Substitutions in a minibinder against Parkinson disease protein 7

The target is Parkinson disease protein 7, or DJ-1, a protein involved in the response to oxidative stress.

Target sequence: MASKRALVILAKGAEEMETVIPVDVMRRAGIKVTVAGLAGKDPVQCSRDVVICPDASLEDAKKEGPYDVVVLPGGNLGAQNLSESAAVKEILKEQENRKGLIAAICAGPTALLAHEIGFGSKVTTHPLAKDKMMNGGHYTYSENRVEKDGLILTSRGPGTSFEFALAIVEALNGKEVAAQVKAPLVLKD

Starting 64-residue minibinder: GSSGYSEEEIRARVKKVVGDFLFERMDDLYYMTEEEIEELKKELEEELLAMVERGEISLEELFQ

Structure prediction before any mutation:
């Protein structure tokens, strides 16, 4: 069977845990993950000053689409940069139109609002992003640590990164694969 | 009022302004629990509404 493919869009100010944990977990699941730099191929300074080298620029990564999931990490500045990008809007609209999975965590779901993606969905966010996300009444709010409504998968923050990542794995590769990936991670129950 | 905003419209706007204020400072507030965040939101909303009532912030400024 062909491996699933994931696009993780990495912007300056991204939350490191919400970036790296989904990348790690998805790769353990056999998903081909591209970390695409929003502003190009240069190293990206994240919200806690970890510097992450993208696999490709977003411009180049888009040419290799489509992807089975588009993943939006959080971080306040990261989410603002995603929200202000015409390229991100185009990618998200195309993903929505092809009924592909879109996953966003923490402040990342506010980019969905900014680009008018998934209106009508039940979503969650970081508590500090709740009021912004609910502006205009376009979504139904959930306090679940991970929320999936159709093709929109959302989660709350750095502490839910493993759960978020495993939910992506489940959505793409099923519960058995998600369980097989989860077991050796030695997560606390 | 003079601007034609209802009390409900003013309260919704106060909630939005406070929400945006906290969102902009999210990186400085990661130490707070969800319960503490809700308490802070409530306090800031009450303070902003009081400032509007006292004329320290005009409705024009609030809805800007």
């Amino acid at each position: 069977m062909a491996s699933k493919r994931a696009l993780v869009i990495l912007a300056k100010g991204a939350e490191e845990m919400e970036t790296v944990i989904p990348v790690d977990v998805m790769r353990r699941a056999g998903i081909k993950v591209t970390v695409a730099g929003l502003a190009g191929k240069d190293p990206v300074q994240c919200s806690r000053d970890v510097v992450i080298c993208p696999d490709a620029s977003l411009e180049d990564a888009k040419k290799e689409g489509p992807y089975d999931v588009v993943v939006l990490p959080g971080g306040n500045l990261g989410a603002q940069n995603l929200s202000e990008s015409a390229a991100v809007k185009e990618i998200l609209k195309e993903q929505e139109n092809r009924k592909g999975l879109i996953a966003a965590i923490c402040a990342g779901p506010t980019a969905l609002l900014a680009h008018e993606i998934g209106f009508g969905s039940k979503v969650t966010t970081h508590p500090l992003a709740k009021d912004k996300m609910m502006n205009g009444g376009h979504y139904t709010y959930s306090e679940n640590r991970v929320e999936k409504d159709g093709l929109i998968l959302t989660s709350r923050g750095p502490g839910t990164s493993f759960e978020f990542a495993l939910a992506i794995v489940e959505a793409l590769n099923g519960k058995e694969v998600a369980a097989q990936v989860k077991a050796p991670l030695v997560l606390k129950d | 009022g003079s601007s034609g905003y209802s009390e409900e419209e003013i309260r919704a706007r106060v909630k939005k302004v406070v929400g945006d204020f906290l969102f902009e400072r999210m990186d400085d507030l990661y130490y707070m629990t969800e319960e503490e965040i809700e308490e802070l939101k409530k306090e800031l909303e009450e303070e902003l509404l009081a400032m509007v009532e006292r004329g320290e912030i005009s409705l024009e400024e609030l809805f800007q």

The site on the target has a largely uncharged centre, including Asn76, Ala107, Thr110, His126, Pro127, Leu128 and Ala129, bordered by charged Arg48, Asp131, Lys132, Glu143 and Arg156. The binder meets it with two helices and their connecting loop. All structures, and all gains or losses in binding, are computed rather than measured. Each design makes substitutions in the template, the best binder so far, and is compared with it.

1. D20W + L29M. In helix 1, Asp20 grazes target Lys132 and Leu29 rests against target Leu128. The design underperforms in silico, and the template stays. No reliable pose emerges; a bulky indole or a more flexible partner for target Leu128 could be responsible.

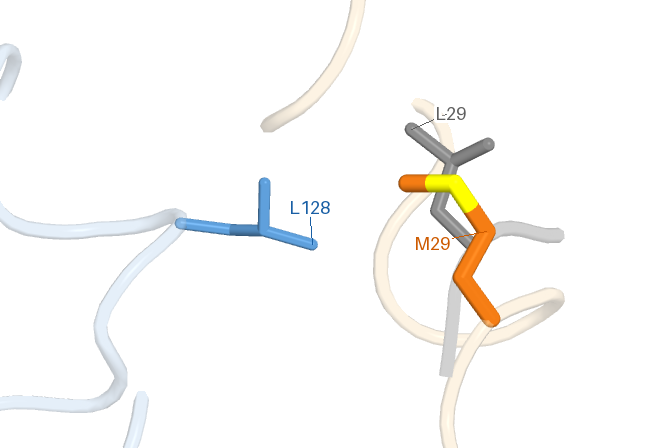
L29M beside target Leu128, with the old side chain gray, the new one orange and the target's residues blue. Each close-up shows one of several predicted models, with close polar atoms joined by dashes; only those that persist from model to model count as bonds in the text.

2. F23W + I37E. Phe23 of helix 1 nestles among target Ala107, Thr110, Ala129 and Lys132, with a backbone hydrogen bond to target Asn76. Ile37 of helix 2 covers target Pro127 and Leu128. Predicted binding is weaker, and the pair is dropped. The placement is uncertain, but tryptophan may be too large, and glutamate suits a nonpolar patch poorly.

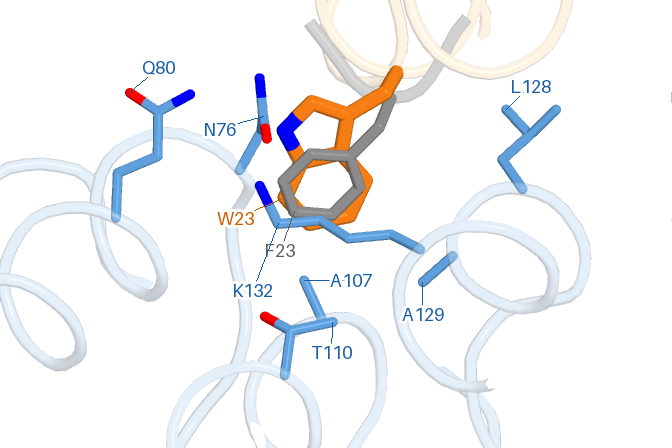
F23W among target Asn76, Ala107, Thr110, Ala129 and Lys132.

3. G19F + Y30F. Gly19 of helix 1 lightly touches target Leu128 and Asp131, while loop residue Tyr30 lies against target Arg48 and His126. The pair is expected to reduce affinity sharply and is discarded. No dependable complex results; a ring replacing glycine may hold the helix off the target, although the lost hydroxyl could also matter.

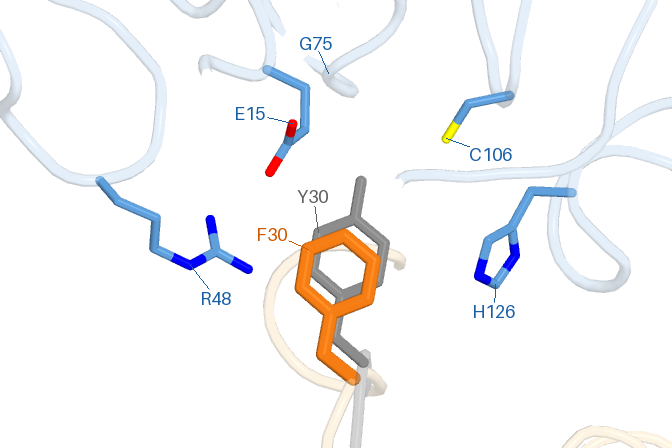
Y30F laid onto the template's pose, near target Arg48, Cys106 and His126.

4. E24D + E34D. Glu24 of helix 1 brushes target Asn76. Glu34 of helix 2 contacts target Pro127 and forms a salt bridge with target Arg156, close to the like charge of target Glu143. This design is predicted to bind more weakly and is set aside. Its contacts are unresolved, but aspartate may fall short of the arginine.

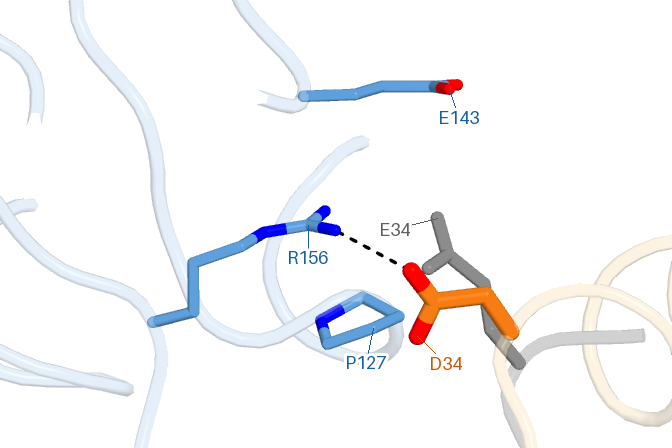
E34D with target Pro127, Glu143 and Arg156.

5. E24L + E34W. The same glutamates, by target Asn76 and Arg156, become hydrophobic residues. The design underperforms badly in silico and is not kept. It has no trustworthy pose; losing the charge needed for the salt bridge is one plausible cost.

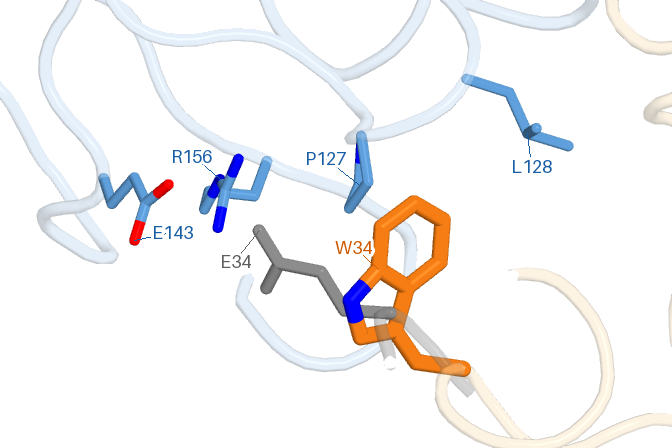
E34W with target Pro127, Leu128, Glu143 and Arg156.

6. D27E + E34D. Asp27 of helix 1 forms a salt bridge with target Arg48, as Glu34 does with target Arg156. Affinity is expected to fall, so the template stands. The geometry is uncertain, though suspicion falls on E34D, shared with design 4.

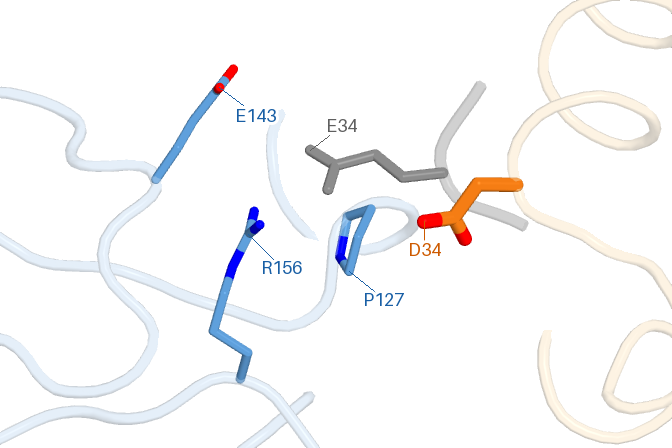
E34D near target Pro127, Glu143 and Arg156.

7. K16Q + E34D. Lys16 of helix 1 leans on target Asn135, and Glu34 pairs with target Arg156. Much weaker binding is predicted, and neither substitution is retained. No clear pose forms. The recurring losses suggest that position 34 needs glutamate's reach, although E34D has not been tested alone.

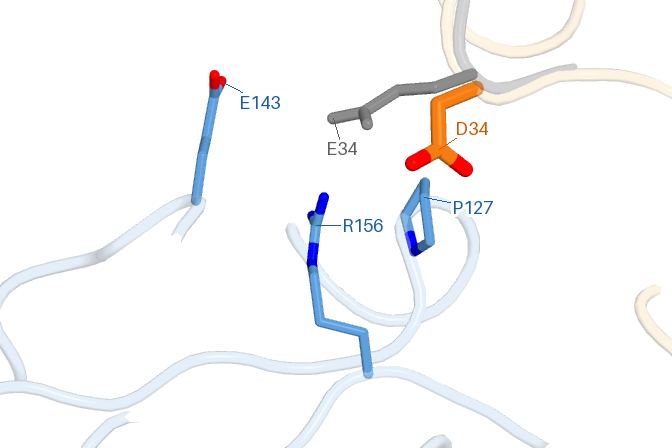
E34D superimposed on the template's pose, with target Pro127, Glu143 and Arg156.

8. L22R + F23Y. Leu22 of helix 1 skims target Leu128, and Phe23 occupies the patch around target Ala107 and Ala129. In silico the design underperforms by a wide margin and is dropped. Its placement is unsettled; both substitutions bring polar groups toward nonpolar surface, where shedding water may be costly.

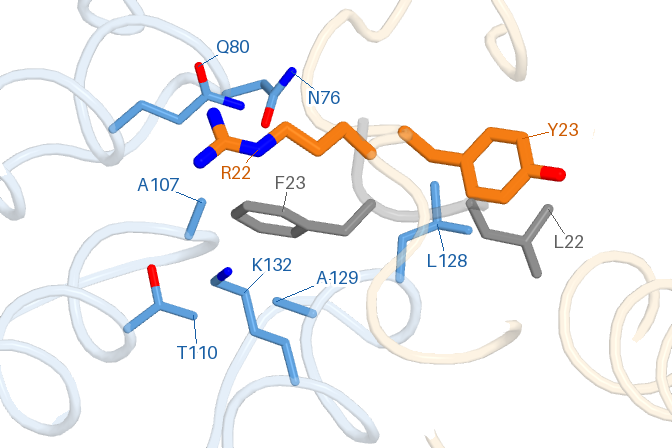
L22R + F23Y laid onto the template's pose, near target Ala107, Thr110, Leu128 and Ala129.

9. K16E + E24D. Lys16 lies against target Asn135, while Glu24 only just reaches target Asn76. The design outperforms the template in silico and replaces it. Glu16 keeps the contact with target Asn135 and Asp24 gains a backbone hydrogen bond to target Asn76, though binder Lys41 loses its bond to the backbone of target Pro127. Either the new bond or added negative charge near target Lys132 may help.

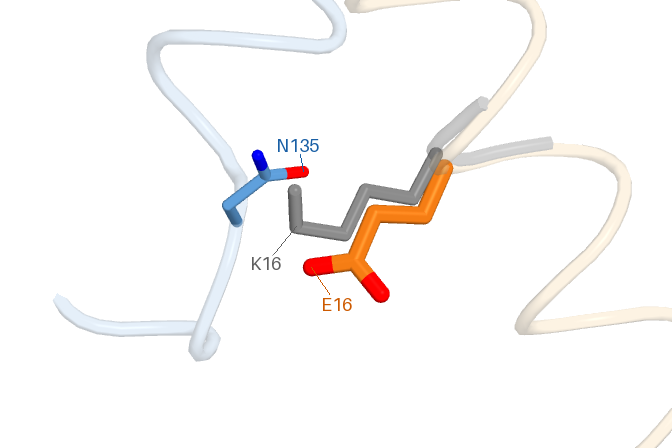
K16E beside target Asn135.

10. L22F + M26Y. Leu22 grazes target Leu128, and Met26 of helix 1 fits among target Asn76, Ala107, His126 and Leu128. A large drop in affinity is expected, leaving the template unchanged. With no reliable pose, crowding by two rigid rings is only a possible explanation.

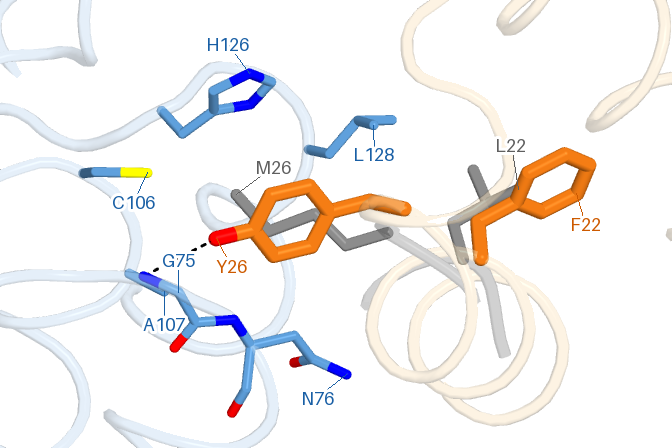
L22F + M26Y near target Asn76, Ala107, His126 and Leu128.

11. D27E + Y30A. In the current template, Asp27 has only glancing contact with target Arg48, Asn76 and Leu77, and Tyr30 with target Arg48. The design is predicted to bind more tightly and becomes the template. Glu27 forms a salt bridge with that arginine, while Ala30 merely brushes it. Longer reach may help, as may removal of a little-used ring.

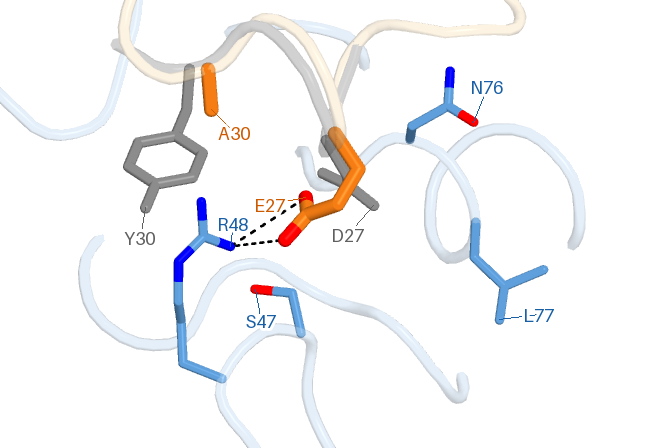
D27E + Y30A with target Ser47, Arg48, Asn76 and Leu77.

12. D20P + K41N. Asp20 now makes a salt bridge with target Lys132 and a hydrogen bond to target Asn135. Lys41 of helix 2 lies against target Asp131 in another salt bridge. Predicted binding is far weaker, and the pair is discarded. The pose is undetermined, but both charges are gone and proline probably distorts helix 1.

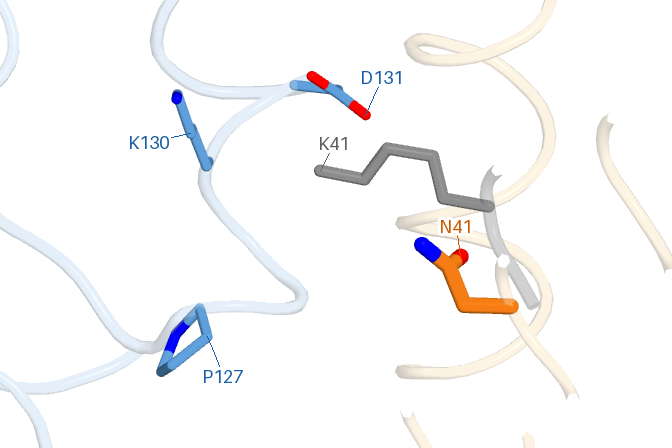
K41N near target Pro127, Lys130 and Asp131.

13. F23E + K41R. Phe23 covers target Ala107, Thr110 and Ala129, and Lys41 pairs with target Asp131. The design underperforms heavily in silico and is not kept. No convincing complex emerges. Since arginine preserves the charge at 41, replacing the central ring with a carboxylate is the likelier cause.

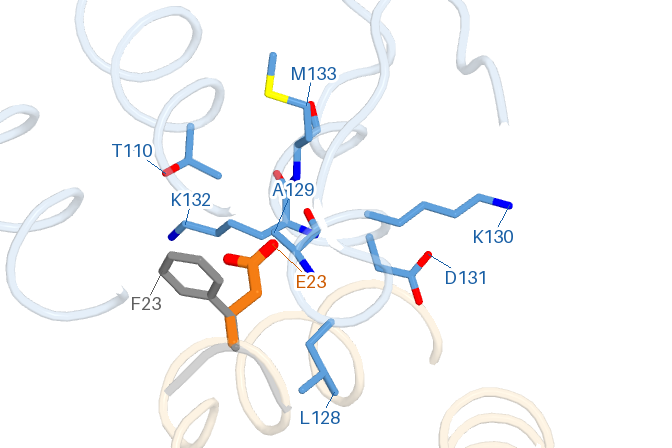
F23E overlaid on the template's pose, near target Thr110, Leu128, Ala129 and Lys132.

14. E27K + M32L. Glu27 pairs with target Arg48, while loop residue Met32 has no lasting target contact. The substitutions are expected to enhance affinity, and both enter the template. Lys27 hydrogen-bonds to the backbone of target Ser47, and Leu32 stays off the interface. Binder Leu22 gains packing against target Leu128, while target Asn76 gains packing from binder Phe23 and a renewed backbone bond from binder Asp24. Binder Asp20 loses its bond to target Asn135. Better seating of helix 1 may outweigh the lost interactions.

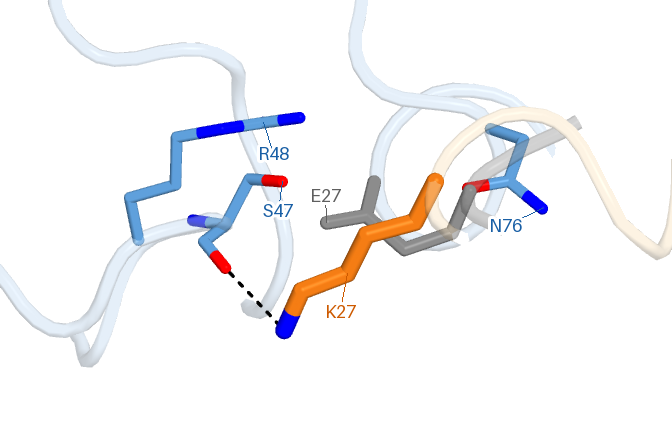
E27K with target Ser47, Arg48 and Asn76.

15. F23M + E34R. Phe23 contacts target Asn76, Ala107, Thr110, Ala129 and Lys132, and Glu34 bridges to target Arg156. This design is predicted to bind much more weakly and is dropped. The pose shifts: Met23 meets target Asn76, His126, Leu128 and Ala129, and binder Met26 leaves target Asn76 and Ala107. Arg34 sits near target Arg156. That repulsion and the missing ring probably outweigh new contacts made by binder Asp24 and Lys27.

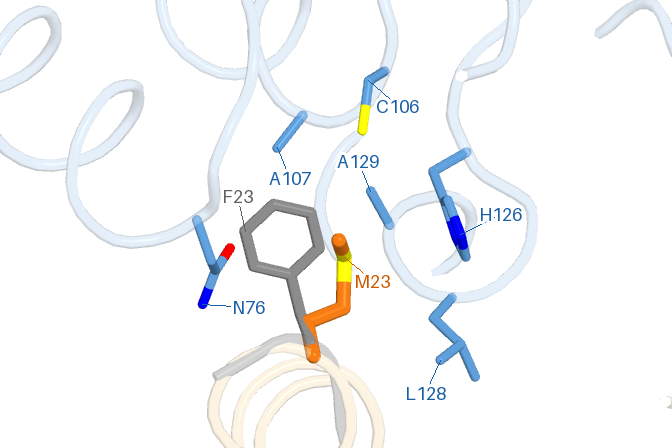
F23M with the old binder laid onto the new pose, near target Asn76, His126, Leu128 and Ala129.

16. L22W + K27T. Leu22 rests on target Leu128, and Lys27 bonds to the backbone of target Ser47. Expected affinity falls steeply, so the template stays. The binder cannot be placed reliably; tryptophan may crowd the interface, and threonine may be too short for the bond.

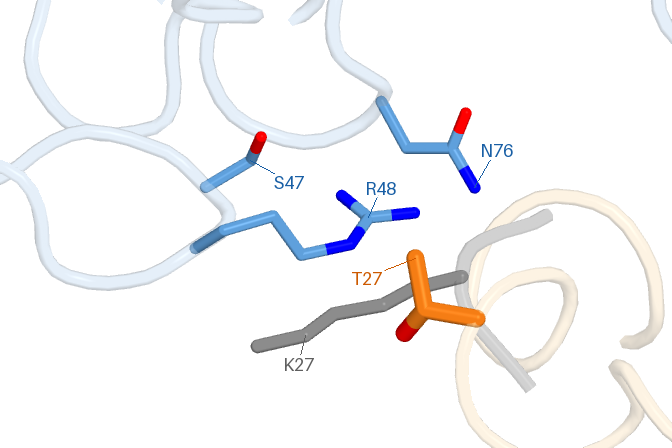
K27T near target Ser47, Arg48 and Asn76.

17. K15E + M26W. Lys15 of helix 1 lies against target Asp131, and Met26 against target Asn76, Ala107, His126 and Leu128. The design underperforms in silico and is not retained. Trp26 adds contacts with target Cys106 and Ala129, but Glu15 scarcely reaches target Asp131, and binder Asp20, Leu22 and Asp24 lose their salt bridge, packing and backbone bond, respectively. Charge repulsion or the indole's bulk may unseat the helix.

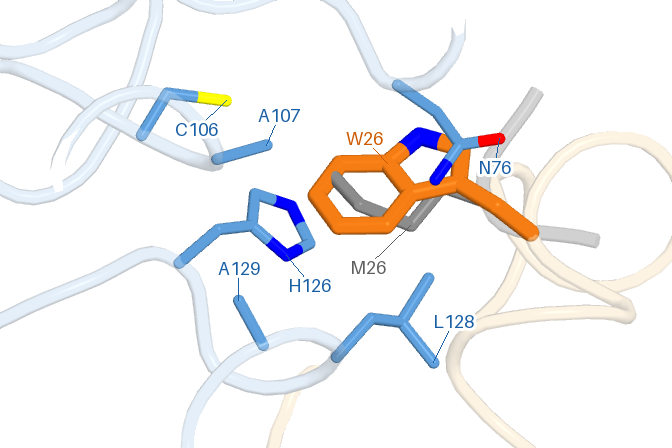
M26W among target Asn76, Cys106, Ala107, His126, Leu128 and Ala129.

Design 14 is the best overall. It carries K16E + E24D + D27K + Y30A + M32L relative to the start, is predicted to bind far more tightly, and has a confidently modelled interface.

Final sequence: GSSGYSEEEIRARVKEVVGDFLFDRMKDLAYLTEEEIEELKKELEEELLAMVERGEISLEELFQ

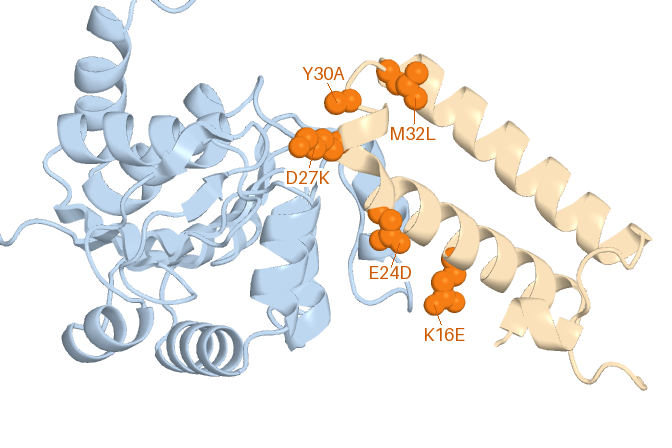
The final complex, with the target pale blue, the binder pale orange and side chains that differ from the start as orange spheres.

The predictions favor a closely fitted hydrophobic centre: binder Phe23 against target Ala107, Thr110 and Ala129, flexible Met26 beside target His126, and Leu22, Leu29 and Ile37 around target Leu128. Backbone hydrogen bonds from binder positions 23 and 24 engage target Asn76.

At the rim, they favor salt bridges from binder Asp20, Glu34 and Lys41 to target Lys132, Arg156 and Asp131, respectively. They also favor binder Lys15 beside target Asp131, Glu16 hydrogen-bonded to target Asn135, and Lys27 reaching the backbone of target Ser47. Binder position 30 can be small.

Because substitutions come in pairs, individual preferences remain inferences. On that basis, the predictions disfavor aromatic bulk at binder positions 19, 22 and 26, replacing Phe23, shortening Glu34 or removing its negative charge, and placing proline within helix 1.